Designing a minibinder against a Xanthobacter cyclic nucleotide-binding domain-containing protein

Target sequence: MSIEDEARTLARIPMFRDLEPSQLRLLAFSASRLDVAAGDVLFHQGDVPDAAYVVLDGTAVIEVAAGGAAHEVARLGRDTVVGEMGVLTGEPRTATVRAGDPMSVLRIETDLFLSLLDKTPSLARSVLRDLAMRLQQTTQALVRARG

Starting binder sequence: MSLEELIKKFLSASPSEQRKYLIEIVKKLLKLIADLSAAIIAELRARDPDSEESKELVRKIDINAFR

A model of the two together, with the target as the first chain:
Amino acid sequence: MSIEDEARTLARIPMFRDLEPSQLRLLAFSASRLDVAAGDVLFHQGDVPDAAYVVLDGTAVIEVAAGGAAHEVARLGRDTVVGEMGVLTGEPRTATVRAGDPMSVLRIETDLFLSLLDKTPSLARSVLRDLAMRLQQTTQALVRARG
Amino acid sequence: MSLEELIKKFLSASPSEQRKYLIEIVKKLLKLIADLSAAIIAELRARDPDSEESKELVRKIDINAFR
């Protein structure tokens, strides 16, 4: 997959959608492409975050252990970002991410992500917008549950 | 510091201070989403744990909490 293809993937992600084309190419160039075999773990619950990941192909399986055995809680396909909020907060990973099938990712190191954030006010706004939307959707789920 | 106070500080901060406030805002929002998600899932499981509607709603909530 070329840098141009990776930059096109980044442009489809809502968080990065408002970046200039040159910023998207620089981000794709500066990130690392990794192939993850089916069943292999990208990061474990409890790990200290060191990167965010963009799924280029395949499936990320999100698992959480609470009081014992891990359970699958979600699956995310291509054009999604995982682990970006931990990069911002520095707090331990809240879930394990495993490849459900062979997966390729762009790895965006913490320093790279934070540097982009410092240079790009629209990215900071996109982070807040994403969280506001998640909260709104979760609140709407509560209304449905009680309705 | 309240979320409202943090947002006001973030919006008025210099570039060198903005990240600090953004991180605190993100922490508070993630905690709120996680706490609310846990409460909703517990309520759904108490009411109708086996329905496909409840399972799908739990799935959507988990994506928002862990995405």

All structures and binding outcomes here are computed predictions, not experimental measurements.

1. What do L29A and A39E do in the binder's second helix? Result: Predicted affinity increases. Ala29 still rests against the target's Leu131, as the larger leucine did. Ala39 had no lasting contact, whereas Glu39 lies against the target's Leu142 and forms a salt bridge with its Arg146. That charge pair is a plausible source of the gain, though neither mutation is tested alone. Both are kept in the working design.

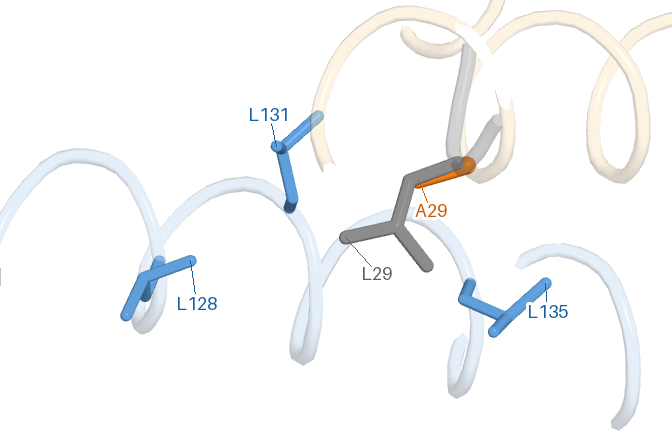
L29A beside the target's Leu128, Leu131 and Leu135, with the old side chain gray, the new one orange and target residues blue. The close-ups each come from a single predicted structure, whose polar contacts are dashed; the text follows the consensus of the predictions, so the two can differ.

2. How does the working design respond to L36A and R59E? Result: The pair is predicted to impair binding and is dropped. Leu36, in the second helix, sat against the target's Thr138, which alanine only grazes, and the binder's Glu43 loses its salt bridge to the target's Arg146. Position 59, in the third helix, has no stable contact either way, so the shortened side chain at 36 is the likelier cause.

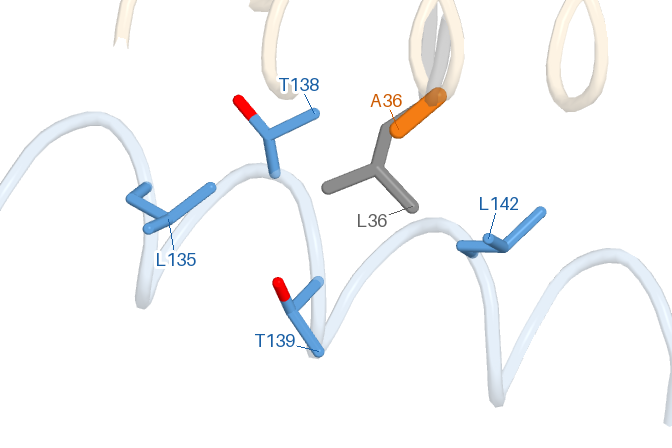
L36A with the target's Leu135, Thr138, Thr139 and Leu142.

3. What happens with R47K in the second helix and N64Y in the third? Result: Predicted affinity is lower, and neither is kept. Lys47 preserves arginine's hydrogen bond to the backbone of the target's Ala145. Tyr64 retains asparagine's hydrogen bonds to the target's Arg134 and Gln137, but leans on Gln137 instead of Arg134. The ring may fit less well, although so modest a change explains little.

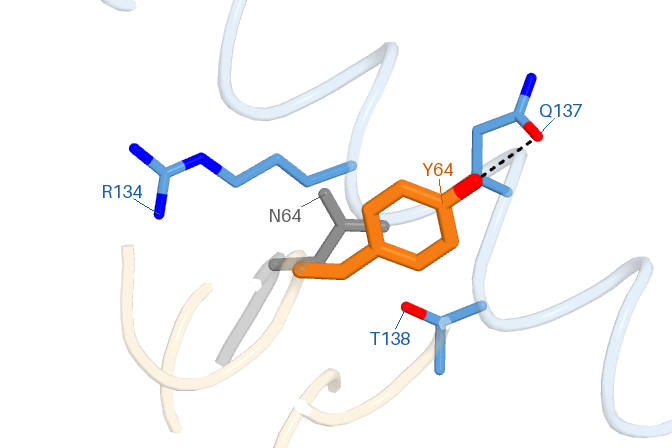
N64Y with the target's Arg134, Gln137 and Thr138.

4. What about S37F, I40M and R47Q, all in the second helix? Result: Predicted affinity falls sharply, and the set is discarded. No reliable binding arrangement emerges, so the new contacts are unknown. Previously, Ser37 skimmed the target's Thr138, Ile40 nestled against its Thr138, Ala141 and Leu142, and Arg47 bonded to its Ala145 backbone. A large ring and a longer side chain may crowd this closely fitted stretch.

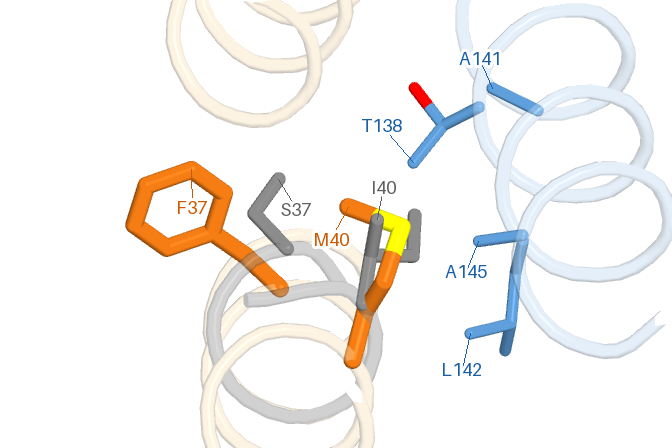
I40M and S37F near the target's Thr138, Ala141, Leu142 and Ala145.

5. How does L30H fare alongside R47K and N64F? Result: The combination is predicted to be strongly deleterious and is set aside. Leu30, midway along the second helix, covered the target's Met85 and Leu131, and the more polar histidine leaves both. Phe64 loses asparagine's hydrogen bonds to the target's Arg134 and Gln137, while the binder's Arg67 loses its salt bridge to the target's Asp130. These losses probably outweigh Lys47's added contacts with the target's Arg146.

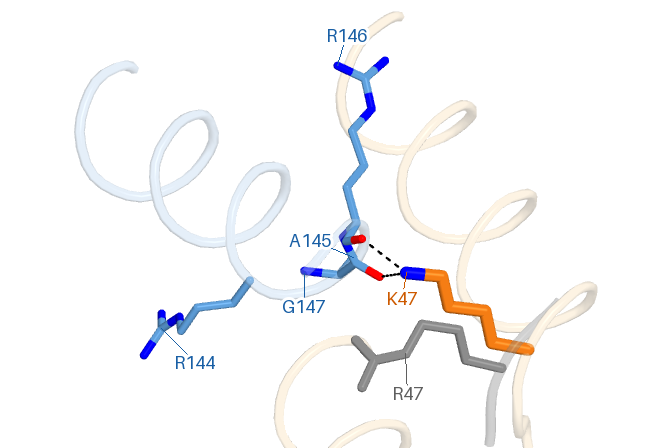
R47K with the target's Arg144, Ala145, Arg146 and Gly147.

6. What follows from E43Q, R47I and N64A? Result: Predicted affinity decreases steeply, so the working design stands. Gln43, in the second helix, still touches the target's Arg146 but lacks the charge for a salt bridge. Ile47 cannot make arginine's hydrogen bond to the target's Ala145, and Ala64 gives up the bonds to its Arg134 and Gln137. Every mutation removes a polar interaction, so the cost cannot be assigned to any one.

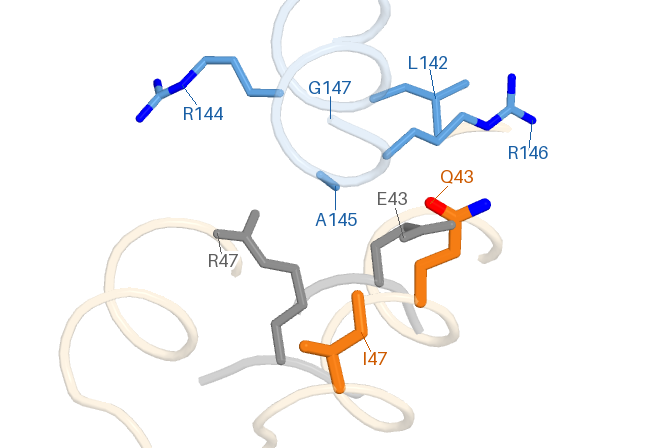
E43Q and R47I near the target's Leu142, Ala145 and Arg146.

7. What is the effect of I25Y, L57A and R59Q? Result: They are predicted to impair binding and are not retained. In the second helix, Tyr25 keeps isoleucine's contact with the target's Leu128 and adds Leu131. In the third, Leu57 lay across the target's Ala141, Arg144 and Ala145, but Ala57 falls short of them, and Gln59 merely brushes its Val73. Losing the leucine's nonpolar surface may cost more than the tyrosine contributes.

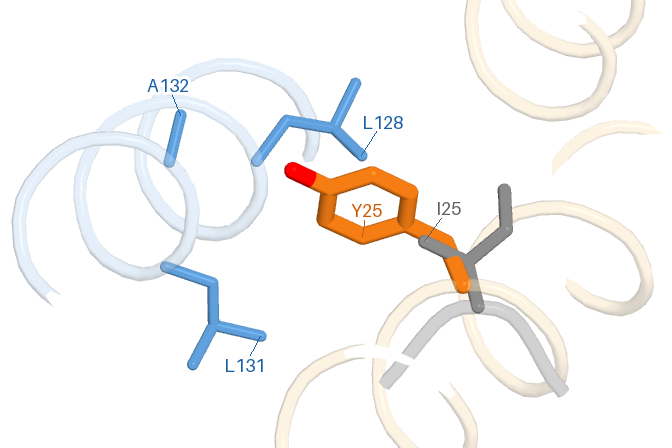
I25Y with the target's Leu128, Leu131 and Ala132.

8. Where do R47K and F66H lead? Result: The pair is predicted to be neutral, and the working design is unchanged. Lys47 hydrogen-bonds to the target's backbone at Ala145 and now Gly147. At the end of the third helix, His66 keeps phenylalanine's contacts with the target's Val64, Thr94 and Ala95, loses Val73 and gains a hydrogen bond to Thr94. Lysine's apparent tolerance here points toward the accompanying mutations in designs 3 and 5.

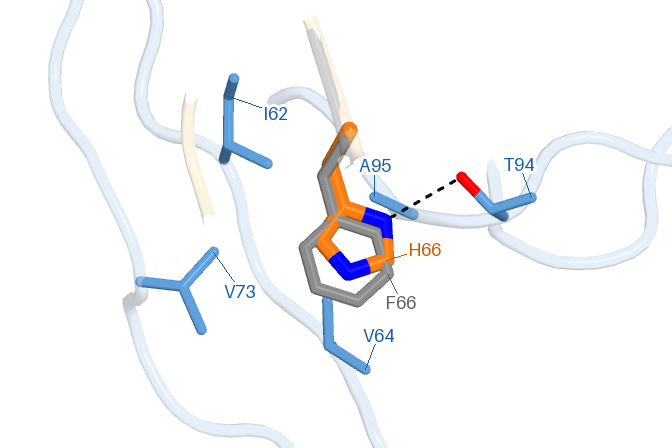
F66H with the target's Val64, Val73, Thr94 and Ala95.

9. How do L22W, I40E and F66L affect the design? Result: Predicted affinity is far lower, with no dependable placement of the binder, and all are dropped. Leu22, early in the second helix, had fitted against the target's Leu117, Ala124 and Leu128, where tryptophan may be too bulky. Glu40 would bring a charge to the largely nonpolar patch around the target's Ala141 and Leu142, and Leu66 removes the ring beside its Val64. Any of these could contribute.

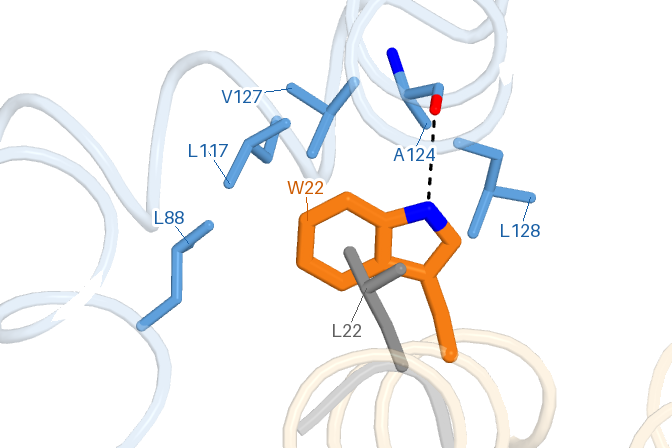
L22W near the target's Leu88, Leu117, Ala124, Val127 and Leu128.

10. What comes of L30M, L32M and I40V along the second helix? Result: They are predicted to be beneficial and join the working design. The methionines keep the leucines' partners on the target: Met85 and Leu131 for position 30, Leu135 for position 32. The smaller Val40 stays on the target's Ala141 and Leu142 but leaves Thr138, which the binder's Ile61 now touches. The binder's Arg67 also gains a backbone-to-backbone hydrogen bond with the target's Gly83. Subtle resizing of nonpolar side chains may let the surfaces settle together.

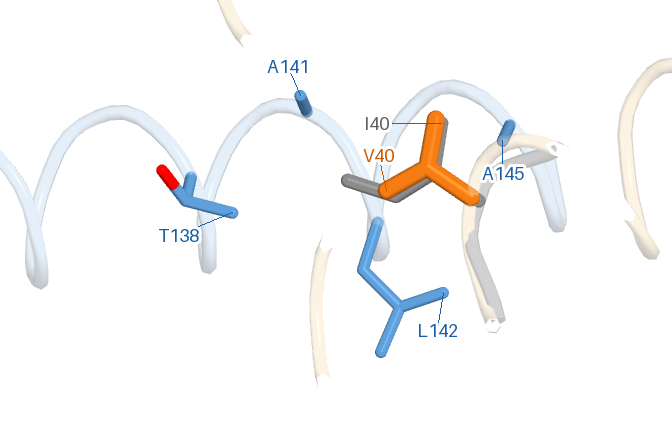
I40V with the target's Thr138, Ala141, Leu142 and Ala145.

11. What do V26A, I61V and D62N bring? Result: Predicted affinity rises, and all are carried forward. In the second helix, Ala26 trades valine's contacts with the target's Met85, Thr89 and Leu131 for Leu88. In the third, Val61 stays on the target's Thr138, and Asn62 adds a hydrogen bond to its Val73 backbone that aspartate lacked. The binder's Ile7, Leu22 and Ile63 also reach the target's Leu128, Leu88 and Ala74, respectively, suggesting that smaller side chains allow a closer approach.

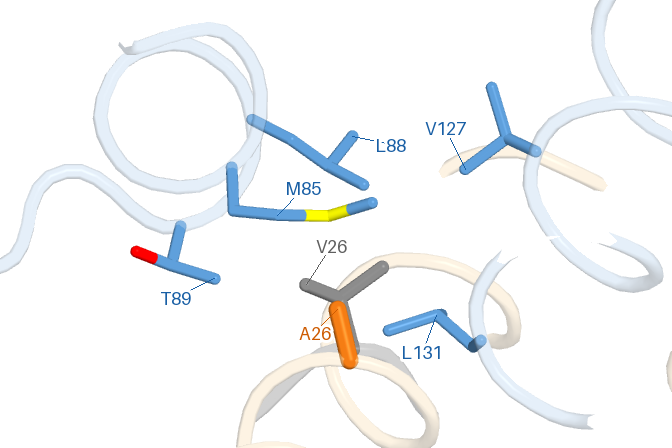
V26A with the target's Met85, Leu88, Thr89, Val127 and Leu131.

12. How does the design take L22M, L44I and R67E? Result: Predicted affinity decreases, and none is adopted. Met22 loses the target's Leu117, and Ile44 has only a glancing contact with its Ala145, where leucine sat firmly. At the binder's tip, Arg67 lay against the target's Leu76 and Val82, bonded to Gly83 and paired with Asp130, despite the like charge of nearby Arg134. Glu67 swaps all this for a salt bridge to Arg134, apparently a poor exchange.

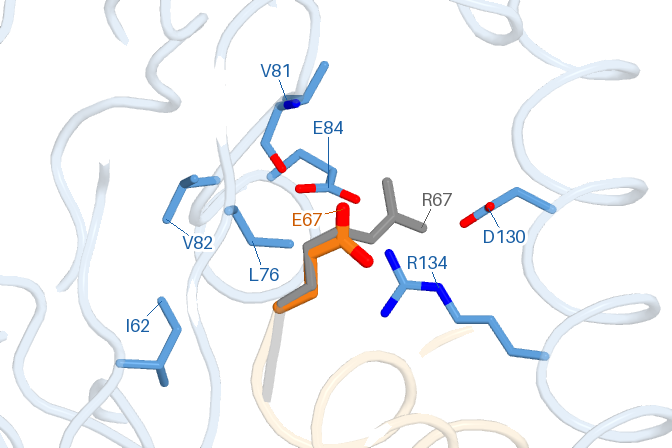
R67E with the target's Leu76, Val82, Asp130 and Arg134.

13. What happens with L11Q, L22D and I25V? Result: A large drop in affinity is predicted, and the set is discarded. Leu22 sat among the target's Leu88, Leu117, Ala124, Val127 and Leu128, while the short, charged Asp22 scarcely reaches this hydrophobic cluster. Val25 pulls back from the target's Leu128, and Gln11, in the first helix, loses leucine's faint contact with it. Putting a charge against so nonpolar a surface is probably the main penalty.

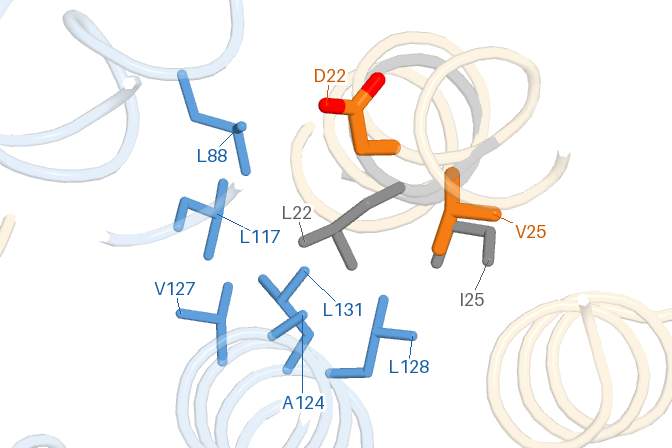
L22D and I25V near the target's Leu88, Leu117, Val127 and Leu128.

14. What is the outcome of K27R, R59E and R67Y? Result: This combination is predicted to be deleterious and is not kept. Arg27, in the second helix, retains lysine's contacts with the target's Thr89 and Glu91 and adds a bond to the Thr89 backbone. Glu59 has no lasting partner. Tyr67 still touches the target's Leu76 and bonds through its own backbone to Arg134, but loses Val82, Gly83 and the Asp130 salt bridge. Together with design 12, this suggests arginine suits the tip.

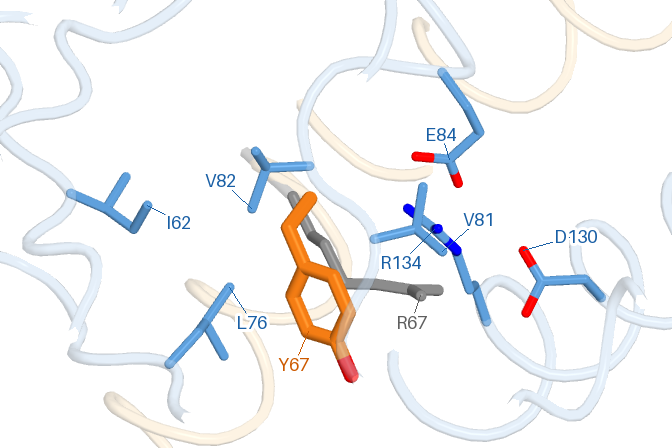
R67Y with the target's Leu76, Val82, Asp130 and Arg134.

15. What do A29V and I33L do in the middle of the second helix? Result: Predicted affinity is essentially unchanged, so the working design stays as it is. Val29 touches the target's Leu131, as alanine did. Leu33 keeps isoleucine's contacts with the target's Arg134 and Leu135 and extends to Thr138. These positions seem to accept modest exchanges among nonpolar side chains.

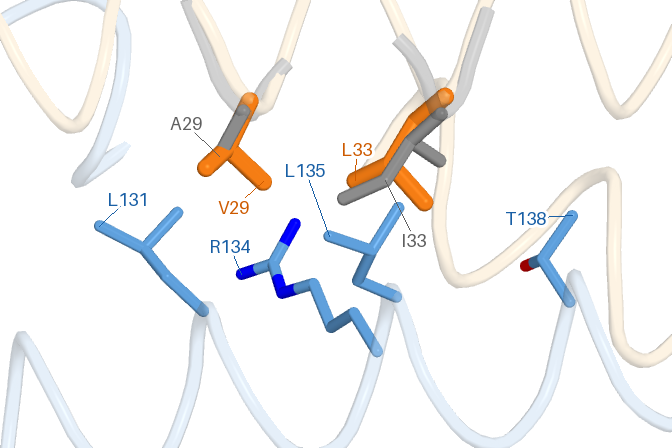
I33L and A29V with the target's Leu131, Arg134, Leu135 and Thr138.

16. How do L3K, R47Q and V61Y play out? Result: They are predicted to impair binding severely and are dropped. Lys3, in the first helix, loses leucine's light touch on the target's Leu135, and Gln47 lets go of its Ala145. Val61 sat on the target's Thr138, but Tyr61 lies against Ala141 and Ala145 instead. The whole binder shifts, and its Leu22 loses the target's Leu88 and Ala124. Tyrosine may be too large for a spot that accommodates isoleucine or valine.

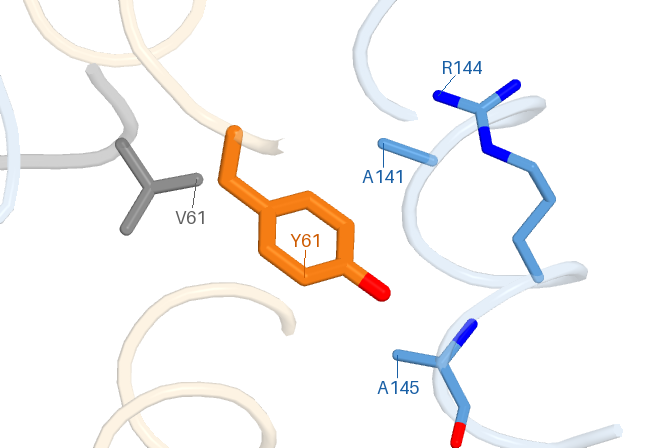
V61Y near the target's Ala141, Arg144 and Ala145, with the old binder overlaid on the new pose.

17. What changes with F10W, R19W and I23Q? Result: Predicted affinity is lower, and the working design remains. In the first helix, Trp10 keeps only Leu128 of phenylalanine's target partners, losing Ala124 and Arg125. In the second, Trp19 trades the salt bridge with the target's Asp118 for contacts with Leu88 and Leu117, while Gln23 bonds to the Leu88 backbone in place of isoleucine's nonpolar contact. The bulkier rings may disturb the fit around this cluster.

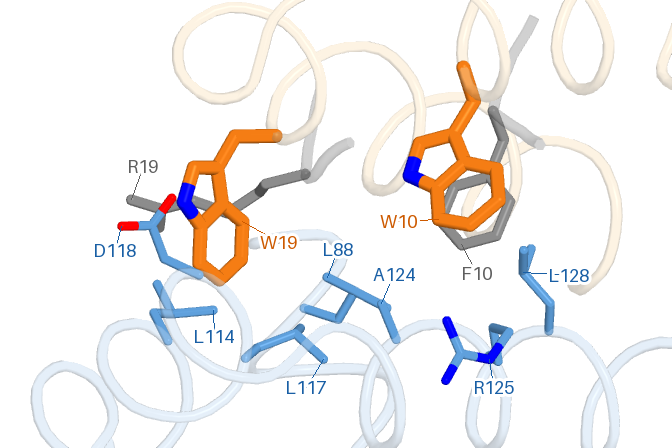
R19W and F10W near the target's Leu88, Leu117, Asp118, Ala124 and Leu128.

18. What about R19L, R47H and I63T? Result: The set is predicted to be neutral and is not adopted. Leu19 lies against the target's Leu117 and Asp118 without arginine's salt bridge. His47 loses the target's Ala145, and Thr63, in the third helix, only skims the target's Ala74 and Leu76, where isoleucine was seated. The contacts do not explain why this costs so little, but neither arginine appears essential.

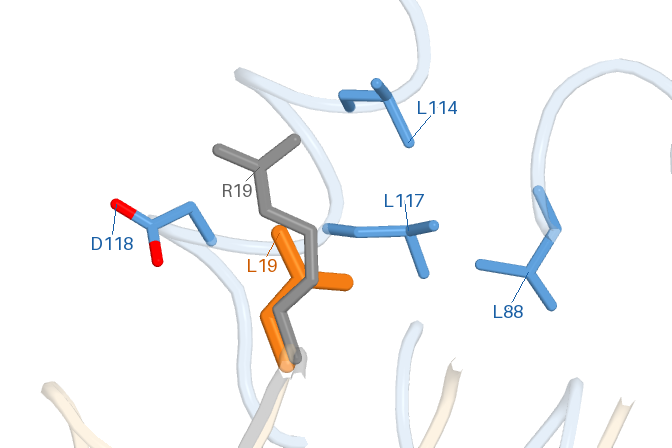
R19L with the target's Leu88, Leu114, Leu117 and Asp118.

The best design overall is design 11, which carries V26A, L29A, L30M, L32M, A39E, I40V, I61V and D62N. Its predicted affinity is much higher than that of the starting binder, and its interface is modelled with confidence.

Final binder sequence: MSLEELIKKFLSASPSEQRKYLIEIAKKAMKMIADLSAEVIAELRARDPDSEESKELVRKVNINAFR

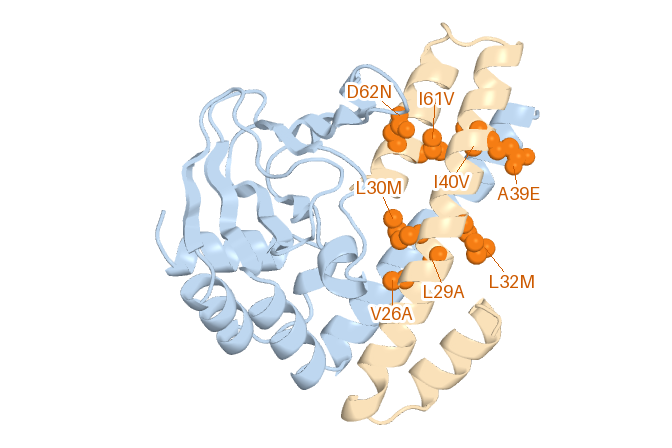
The final complex, with the target pale blue, the binder pale orange and side chains that differ from the start shown as orange spheres.

What does this target want from a binder? Since the mutations come in groups, preferences at single positions are inferences. The predictions favor a long, hydrophobic second helix. The binder's Leu22, flanked by Phe10 and Ile25, fills the target's cluster around Leu88 and Leu128. Met30, Met32, Ile33 and Leu36 continue the stripe over the target's Met85, Leu131, Leu135 and Thr138, and Leu57 covers its Ala141 from the third helix. Compact nonpolar side chains suit binder positions 26, 29, 40 and 61.

Around this core, the predictions favor glutamates at binder positions 39 and 43 facing the target's Arg146, asparagines at 62 and 64 bonding to its Val73 backbone and Gln137, and arginine at 67 pairing with its Asp130. Binder position 66 appears to accept phenylalanine or histidine, and positions 19 and 47 allow some variation.

The predictions argue against charged or polar side chains at binder positions 22, 30 and 40, large rings at 22, 37, 61 and 64, and trimming Leu36 or Leu57 to alanine.